User: The target is a PTS EIIA type-4 domain-containing protein from Erysipelotrichales.

Target sequence: MRRLVIASHERMAEGVKNTLDFITNSSFSVYAVNAYTTQIPLENQLQSVFEEFETEDEIVILTDMLTGSVNQACIPYRNDHVFLMTGFNIPAALEILLYPQDKKLSEKELLRIVETARAQLQLVVSTEELEDE

Starting binder: DDEDEEELKLIIRMAVVLFSNILKGLKKDNSEEAIRKAKRQAKFHAAFIKARLQLLAEKIKKKEQQ

Modelled complex:
């Protein structure tokens, strides 16, 4: 089963999970880790989430910041079926969930998803769509 | 080319999954509130797919200019 784990400082992860659940009618496995919102250490929060997973599961972890403590805590979880992506946006998260379930996620496909997600981070510049012929 | 066609197939598969999920939701709950939710979801899905198609079109246009 493909599982998405969103980990962030504070409650950003919960907000992203709620947005993805709305978008997908809760049809995908999405977990939120809201770091530093309780007395439970981040490492214990992560362990509790990963204990729910099966060995055949494909896991993608999305973290809020490249150089933050949340991302650092996730690095040791990486292996041949657990991937770590940082600085994500909604398009990145969606495309991971929507990637064909009958295909395995790979580093190559996740790098492609990063490229298309980065292309959707834009400063909005008015009127260019009105120049179509 | 083959790469662009594969990307288009992926975009189409994503669209089918997203809109099929709306239908599954409405089969479980067809209240007025559920219908309003489905309309919001449809707008979001349309925007997501449009963005992905626009990105593909821009990629193809760049290739033609080379």
């Amino acid at each position: 089963m493909r599982r998405l784990v969103i980990a962030s400082h504070e409650r950003m992860a919960e907000g992203v999970k709620n947005t993805l659940d709305f978008i997908t009618n809760s049809s995908f496995s999405v977990y939120a880790v809201n770091a530093y919102t309780t007395q439970i250490p981040l490492e214990n929060q992560l362990q509790s989430v990963f204990e729910e997973f099966e060995t055949e599961d494909e896991i993608v972890i999305l973290t809020d910041m490249l150089t933050g403590s949340v991302n650092q805590a996730c690095i040791p979880y990486r292996n041949d079926h657990v991937f770590l992506m940082t600085g994500f946006n909604i398009p990145a998260a969606l495309e991971i969930l929507l990637y064909p379930q009958d295909k395995k996620l790979s580093e190559k496909e996740l790098l492609r998803i990063v490229e298309t997600a980065r292309a959707q981070l834009q400063l909005v510049v008015s009127t260019e769509e009105l120049e179509d012929e | 080319d083959d790469e662009d066609e594969e990307e288009l197939k992926l975009i189409i598969r994503m669209a089918v999954v997203l809109f099929s999920n709306i239908l599954k939701g409405l089969k479980k709950d067809n209240s007025e509130e559920a219908i309003r939710k489905a309309k919001r979801q449809a707008k979001f899905h349309a925007a997501f797919i449009k963005a992905r198609l626009q990105l593909l079109a821009e990629k193809i246009k760049k290739k033609e200019q080379q």

All structures and binding outcomes here are computed predictions, not measurements.

What do the binder substitutions Leu18 to Val and Phe48 to Leu do?

Expert: Leu18, in helix 1, rests against target Leu98, while Phe48, in helix 2, covers target Pro91 and Leu94. Predicted binding is greatly reduced, so the starting design remains the incumbent. The variant cannot be placed reliably on the target. Smaller side chains may underfill this hydrophobic patch, though neither substitution is tested alone.

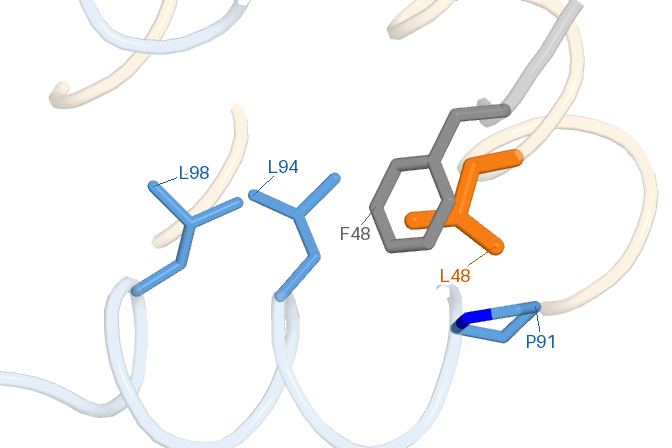
Phe48 to Leu near target Pro91, Leu94 and Leu98, with the old side chain gray, the new orange and target residues blue. Here and below, any dashes link polar atoms that lie close in one sampled model; the text goes by what most predictions agree on, which may be fewer bonds.

User: What about Arg13 to Tyr, Arg52 to Leu and Leu55 to Met?

Expert: Arg13, in helix 1, touches target Pro100 and pairs with Asp102. In helix 2, Arg52 forms a salt bridge with target Glu95 and touches Thr116, while Leu55 meets target Ala119 and Gln120. The set is predicted to impair binding. The binder shifts: Met55 keeps the leucine's partners, but Tyr13 disengages and Leu52 only grazes the target. Losing both arginines' salt bridges may outweigh new ones from binder Glu3.

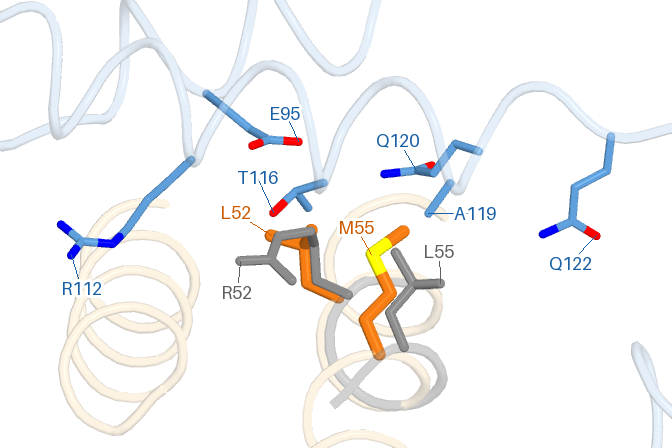
Leu55 to Met and Arg52 to Leu near target Glu95, Thr116, Ala119 and Gln120.

User: And Gly25 to Asp, Arg40 to Lys and Arg52 to Met?

Expert: Gly25, in helix 1, brushes target Asn25; Arg40, in helix 2, lies against target Phe22; Arg52 pairs with target Glu95. Predicted binding is reduced. Asp25 and Lys40 make similar contacts, but Met52 touches Glu95 without complementing its charge. That may contribute, as may the loss of hydrogen bonds from binder Asn21.

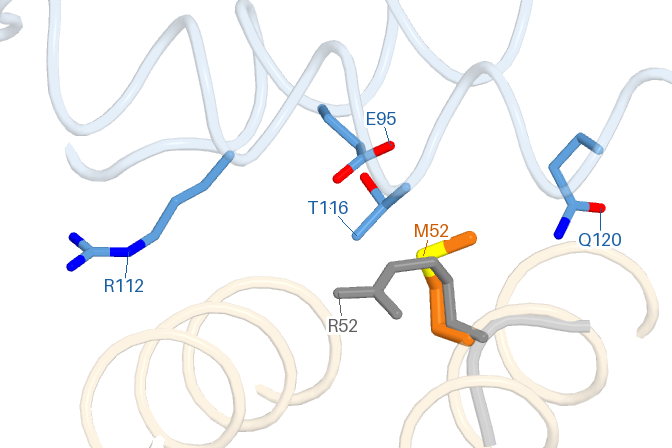
Arg52 to Met beside target Glu95, Arg112 and Thr116.

User: How do Asn21 to Leu, Ile35 to Val and Ala51 to Thr fare?

Expert: Asn21, in helix 1, hydrogen-bonds with target Thr24, Asn25 and Ser27. In helix 2, Ile35 has no stable target contact and Ala51 just reaches target Gln120. Predicted binding is improved, and this becomes the incumbent. Leu21 packs against Thr24 and Ser27, keeping its backbone bond to Asn25; Thr51 settles against Gln120; Val35 stays uninvolved. Added packing plausibly helps, but the credit cannot be divided.

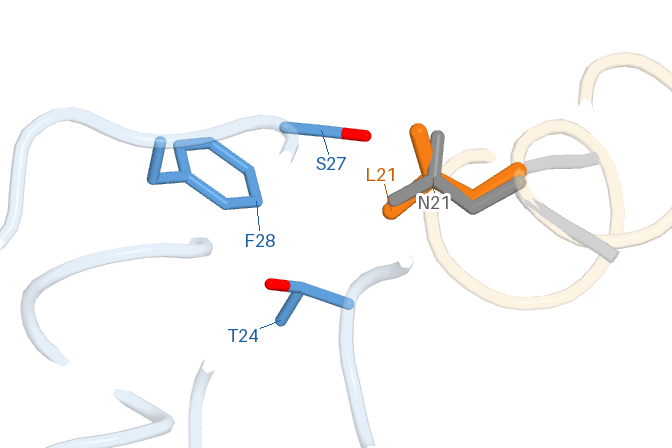
Asn21 to Leu beside target Thr24, Ser27 and Phe28.

User: What follows from Val17 to Ala, Ile22 to His and Gln41 to Thr?

Expert: In helix 1, Val17 touches target Leu98 and Ile22 skims target Asn25. Gln41, in helix 2, lies against target Phe22, hydrogen-bonding to its backbone and to Asn25. This round is predicted to impair binding. Ala17 scarcely reaches Leu98, His22 makes no lasting contact, and Thr41 keeps the packing but neither bond. Alanine and threonine are probably too short.

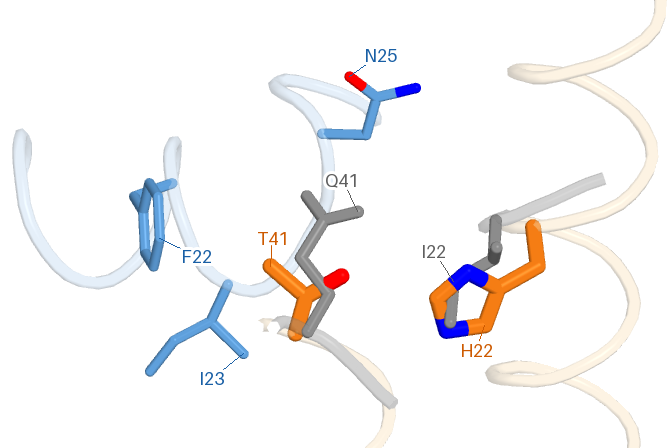
Gln41 to Thr and Ile22 to His near target Phe22, Ile23 and Asn25.

User: What about Met14 to Ser with Ala46 to Thr?

Expert: Met14, in helix 1, spans target Glu95 and Leu98; Ala46, in helix 2, has no regular target partner. Here predicted binding is reduced. Ser14 retains only Leu98 and Thr46 adds no contact, suggesting that methionine's reach is useful.

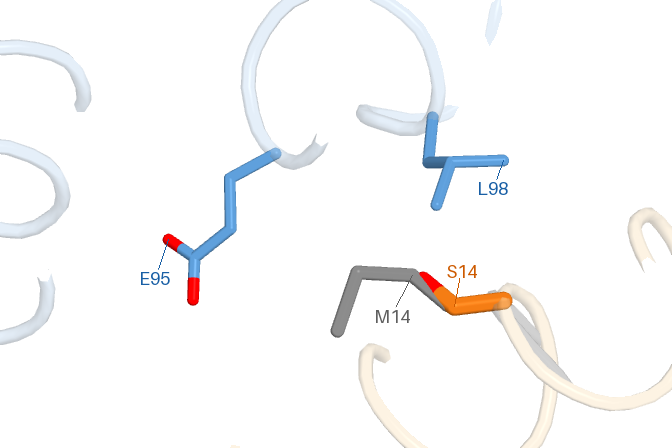
Met14 to Ser beside target Glu95 and Leu98.

User: And Met14 to Trp, Arg52 to Asn and Leu55 to Arg?

Expert: Met14 and Arg52 share target Glu95, while Leu55 covers target Ala119 and Gln120. The combination is predicted to impair binding severely. Trp14 keeps methionine's partners, but Asn52 loses contact and Arg55 moves to target Thr116. The missing salt bridge and disturbed helix 2 packing are likely costs.

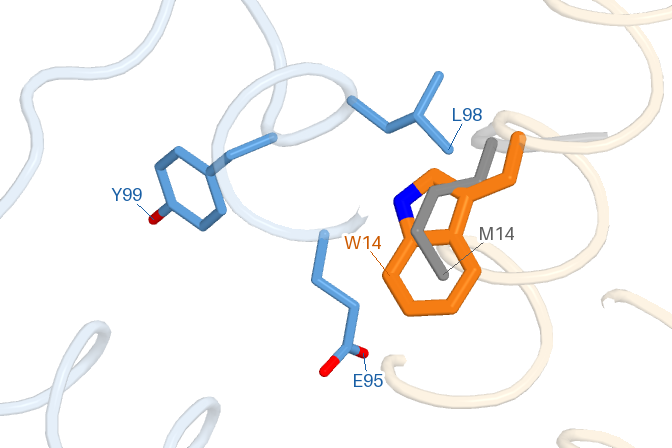
Met14 to Trp near target Glu95, Leu98 and Tyr99.

User: What does Arg13 to His do alone?

Expert: Arg13 rests on target Pro100 and forms a salt bridge with Asp102. The substitution is predicted to improve binding and joins the incumbent. His13 gives up the bridge, keeps Pro100 and hydrogen-bonds to the backbone of target Leu98; binder Arg40 also regains contact with target Phe22. A compact ring bonded to the backbone may suit this spot better than a flexible charge pair.

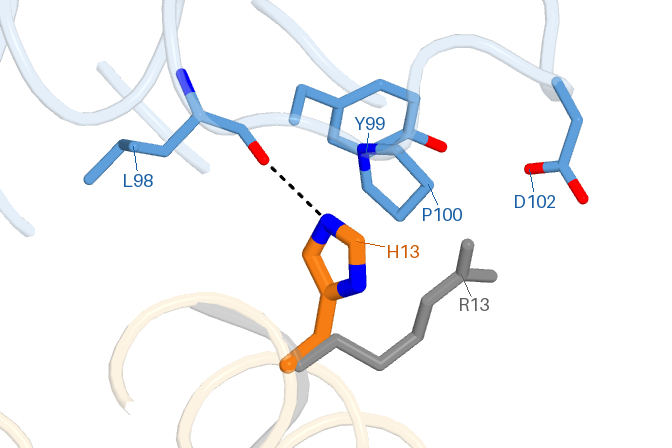
Arg13 to His near target Leu98, Pro100 and Asp102.

User: How about Val17 to Ala, Gln41 to Gly and Phe44 to Ala?

Expert: Val17 meets target Leu98, Gln41 bonds to target Phe22 and Asn25, and Phe44, in helix 2, covers target Ile23 and Leu94. Predicted binding is sharply reduced. Ala17 loses contact, Gly41 loses both bonds, and Ala44 holds only Ile23. Removing so much bulk probably hollows out the interface, and glycine may also loosen the helix.

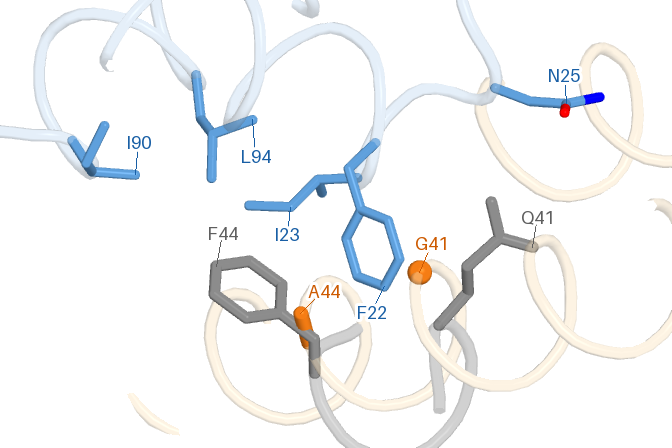
Gln41 to Gly and Phe44 to Ala near target Phe22, Ile23, Asn25 and Leu94.

User: What happens with Arg40 to Leu and Arg52 to Lys?

Expert: Arg40 leans on target Phe22, and Arg52 engages target Glu95 and Thr116. The pair is predicted to impair binding. Leu40 hardly reaches Phe22. Lys52 keeps the salt bridge and hydrogen-bonds to Thr116, but sits near the positive target Arg112. Repulsion or lost packing could be responsible.

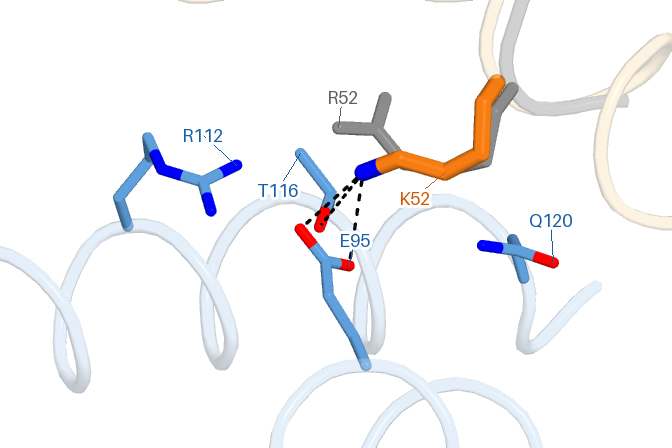
Arg52 to Lys among target Glu95, Arg112 and Thr116.

User: And His13 to Asn with His45 to Thr?

Expert: His13 bonds to the target backbone at Leu98, and His45, in helix 2, does so at Ile23. Predicted binding is essentially unchanged, and the incumbent stays. Both bonds disappear, while binder Leu10 gains contact with target Tyr99. The contacts do not clearly explain this tolerance.

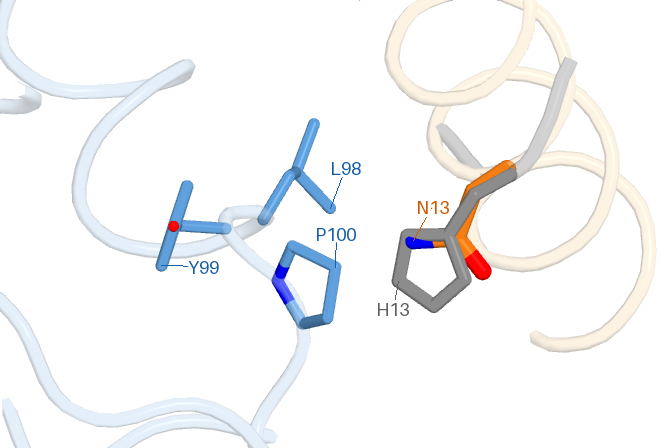
His13 to Asn beside target Leu98, Tyr99 and Pro100.

User: What of Leu21 to Val, Gln41 to Asn and Thr51 to Gly?

Expert: Leu21 sits against target Thr24 and Ser27, Gln41 links target Phe22 and Asn25, and Thr51 touches target Gln120. Together they are predicted to impair binding greatly. Val21 loses Ser27, Asn41 bonds to the target backbone at Phe22 and Ile23, and Gly51 disengages. Neither Val21 nor Asn41 hydrogen-bonds to Asn25, which may compound the thinner packing.

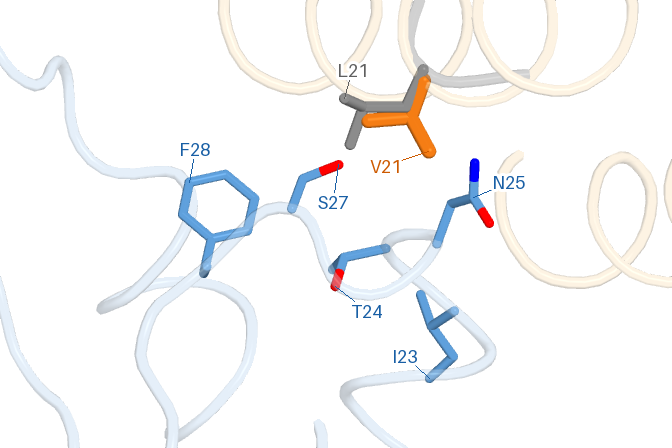
Leu21 to Val near target Thr24, Asn25 and Ser27.

User: How does a round with Met14 to Ile and Arg52 to His go?

Expert: Both original residues contact target Glu95, Met14 by packing and Arg52 by charge pairing. Predicted binding is strongly reduced. Ile14 touches only target Leu98, and His52, shorter and mostly neutral, makes only glancing contacts. Leaving Glu95 without either partner is the likely problem.

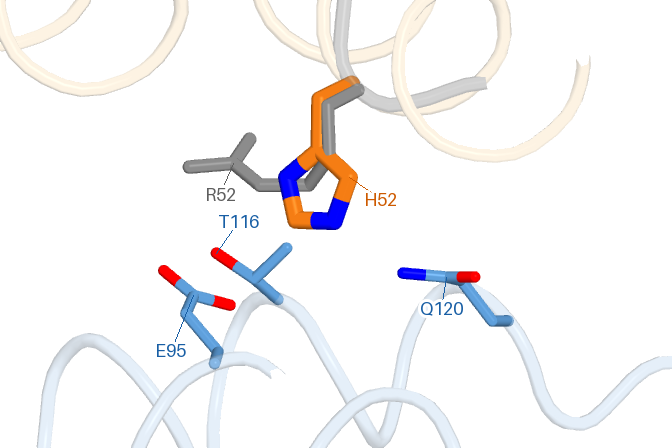
Arg52 to His near target Glu95, Thr116 and Gln120.

User: What about Gly25 to Gln alone?

Expert: Gly25 lies just within reach of target Asn25. With glutamine, predicted binding is about unchanged, so the incumbent keeps glycine. Gln25 packs against Asn25, but binder Arg40 leaves target Phe22, so small gains and losses may cancel.

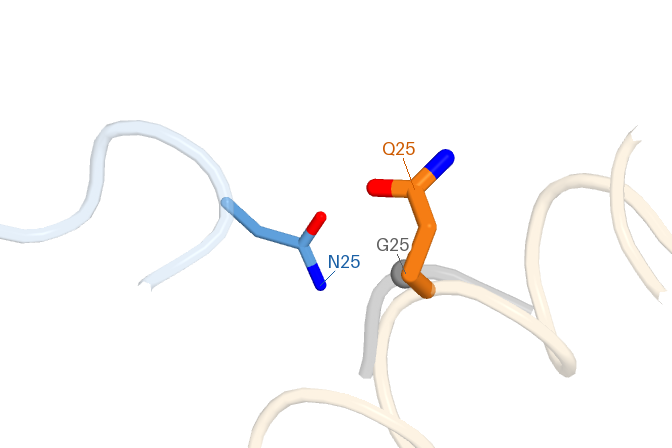
Gly25 to Gln beside target Asn25.

User: And Met14 to Lys with Phe44 to Leu?

Expert: Met14 lies across target Glu95 and Leu98, and Phe44 across target Ile23 and Leu94. These substitutions are predicted to impair binding. Lys14 keeps Leu98 and gains a salt bridge to Glu95, but Leu44 moves to target Phe22 and binder His13 loses its hydrogen bond. The new charge pair apparently cannot offset the rearrangement.

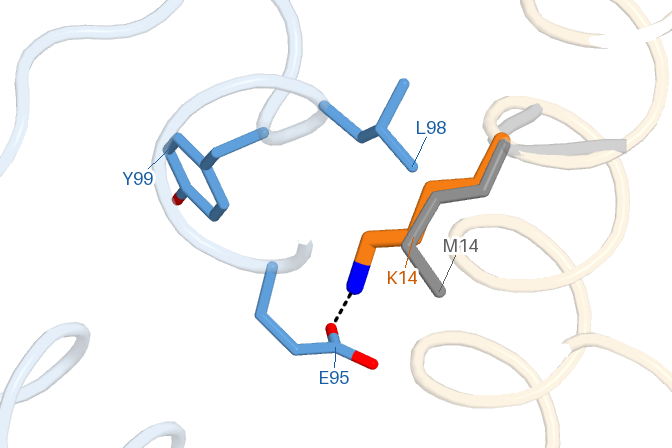
Met14 to Lys near target Glu95, Leu98 and Tyr99.

User: What comes of Glu6 to Met and Leu21 to Ile?

Expert: Glu6, in helix 1, grazes target Lys103. Leu21 touches target Thr24 and Ser27, with a backbone bond to Asn25. Predicted binding is improved, and both substitutions enter the incumbent. Ile21 loses that bond but packs against all three residues, while Met6 has no persistent target contact. Isoleucine's branching may fit this stretch better, although its effect is not isolated.

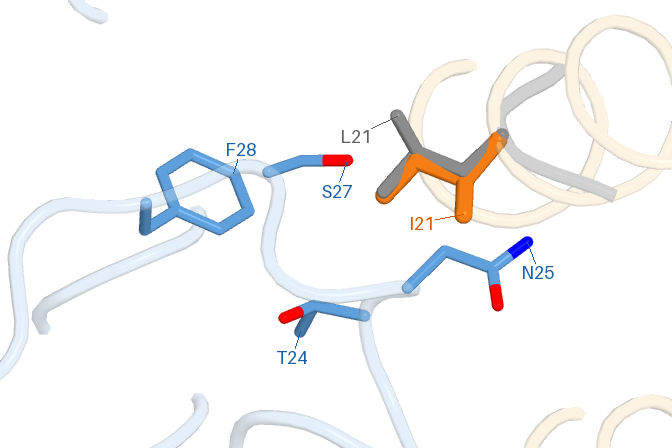
Leu21 to Ile beside target Thr24, Asn25 and Ser27.

User: How about Val17 to Ser, Arg40 to Glu and Leu55 to Ala?

Expert: Val17 contacts target Leu98, Arg40 target Phe22, and Leu55 target Ala119 and Gln120. In this round predicted binding is greatly reduced. Ser17 and Glu40 merely brush their partners, and Ala55 loses both of its own. Weaker packing at three separate sites probably adds up.

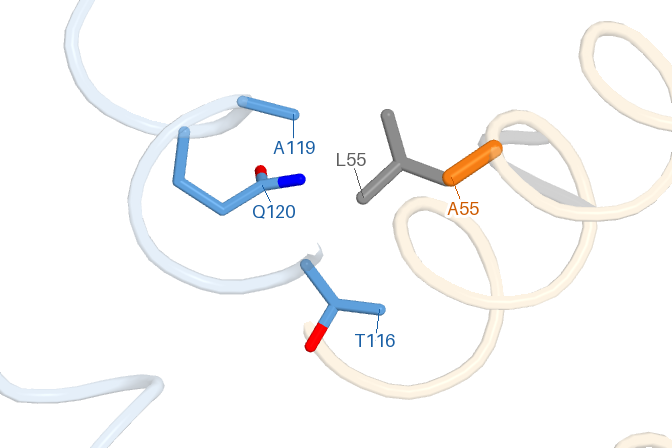
Leu55 to Ala near target Thr116, Ala119 and Gln120.

User: And Leu10 to Gly, Met14 to Phe and Arg40 to Tyr?

Expert: Leu10, in helix 1, rests on target Pro100, Met14 on target Glu95 and Leu98, and Arg40 on target Phe22. The set is predicted to impair binding heavily. Phe14 keeps both partners, but Gly10 and Tyr40 lose theirs. Those losses, perhaps with glycine destabilizing the helix, could explain the drop.

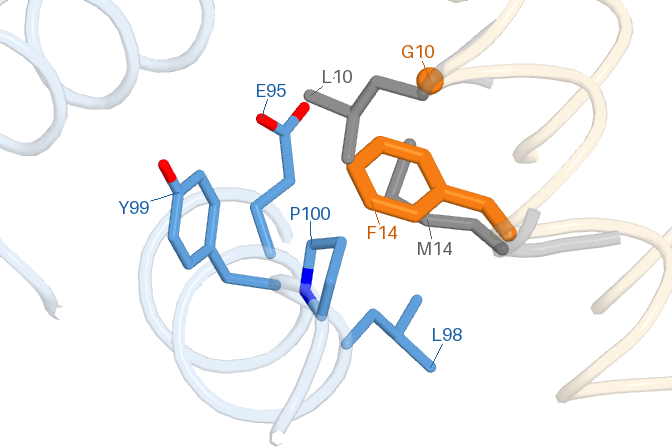
Met14 to Phe and Leu10 to Gly near target Glu95, Leu98 and Pro100.

User: Which design is best overall, and what does this target want?

Expert: The incumbent carries Glu6 to Met, Arg13 to His, Asn21 to Ile, Ile35 to Val and Ala51 to Thr, and its predicted binding is greatly improved over the start.

Final binder: DDEDEMELKLIIHMAVVLFSIILKGLKKDNSEEAVRKAKRQAKFHAAFIKTRLQLLAEKIKKKEQQ

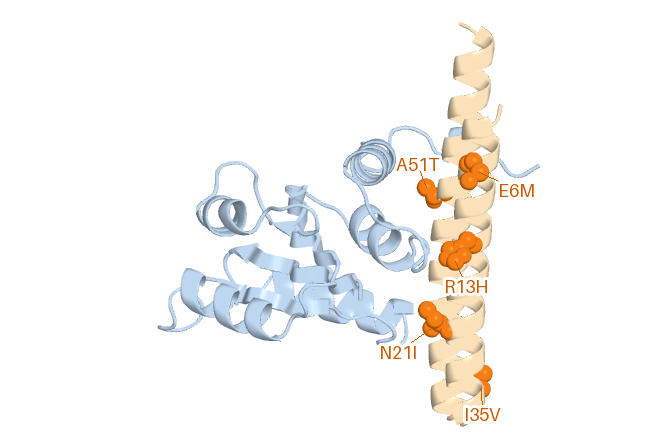
The final complex, with the target pale blue, the binder pale orange and side chains that differ from the start as orange spheres.

On binder helix 1, the predictions favor hydrophobic packing: Leu10 on target Pro100; Met14, Val17 and Leu18 around target Leu98; and Ile21 against target Thr24, Asn25 and Ser27. Histidine is preferred to arginine at position 13, the only gain traced to a single substitution.

On helix 2, they favor aromatic Phe44 and Phe48 over target Ile23, Pro91 and Leu94, long Arg40 against target Phe22, and Gln41 hydrogen-bonding to target Phe22 and Asn25. Arg52 supplies the salt bridge to target Glu95, while Thr51 and Leu55 pack around target Gln120.

They disfavor trimming these contact residues to small side chains, and every variant replacing Met14 or Arg52 has reduced predicted binding, even with lysine preserving the charge at 52. Those warnings come from combined substitutions, so each position's share remains uncertain.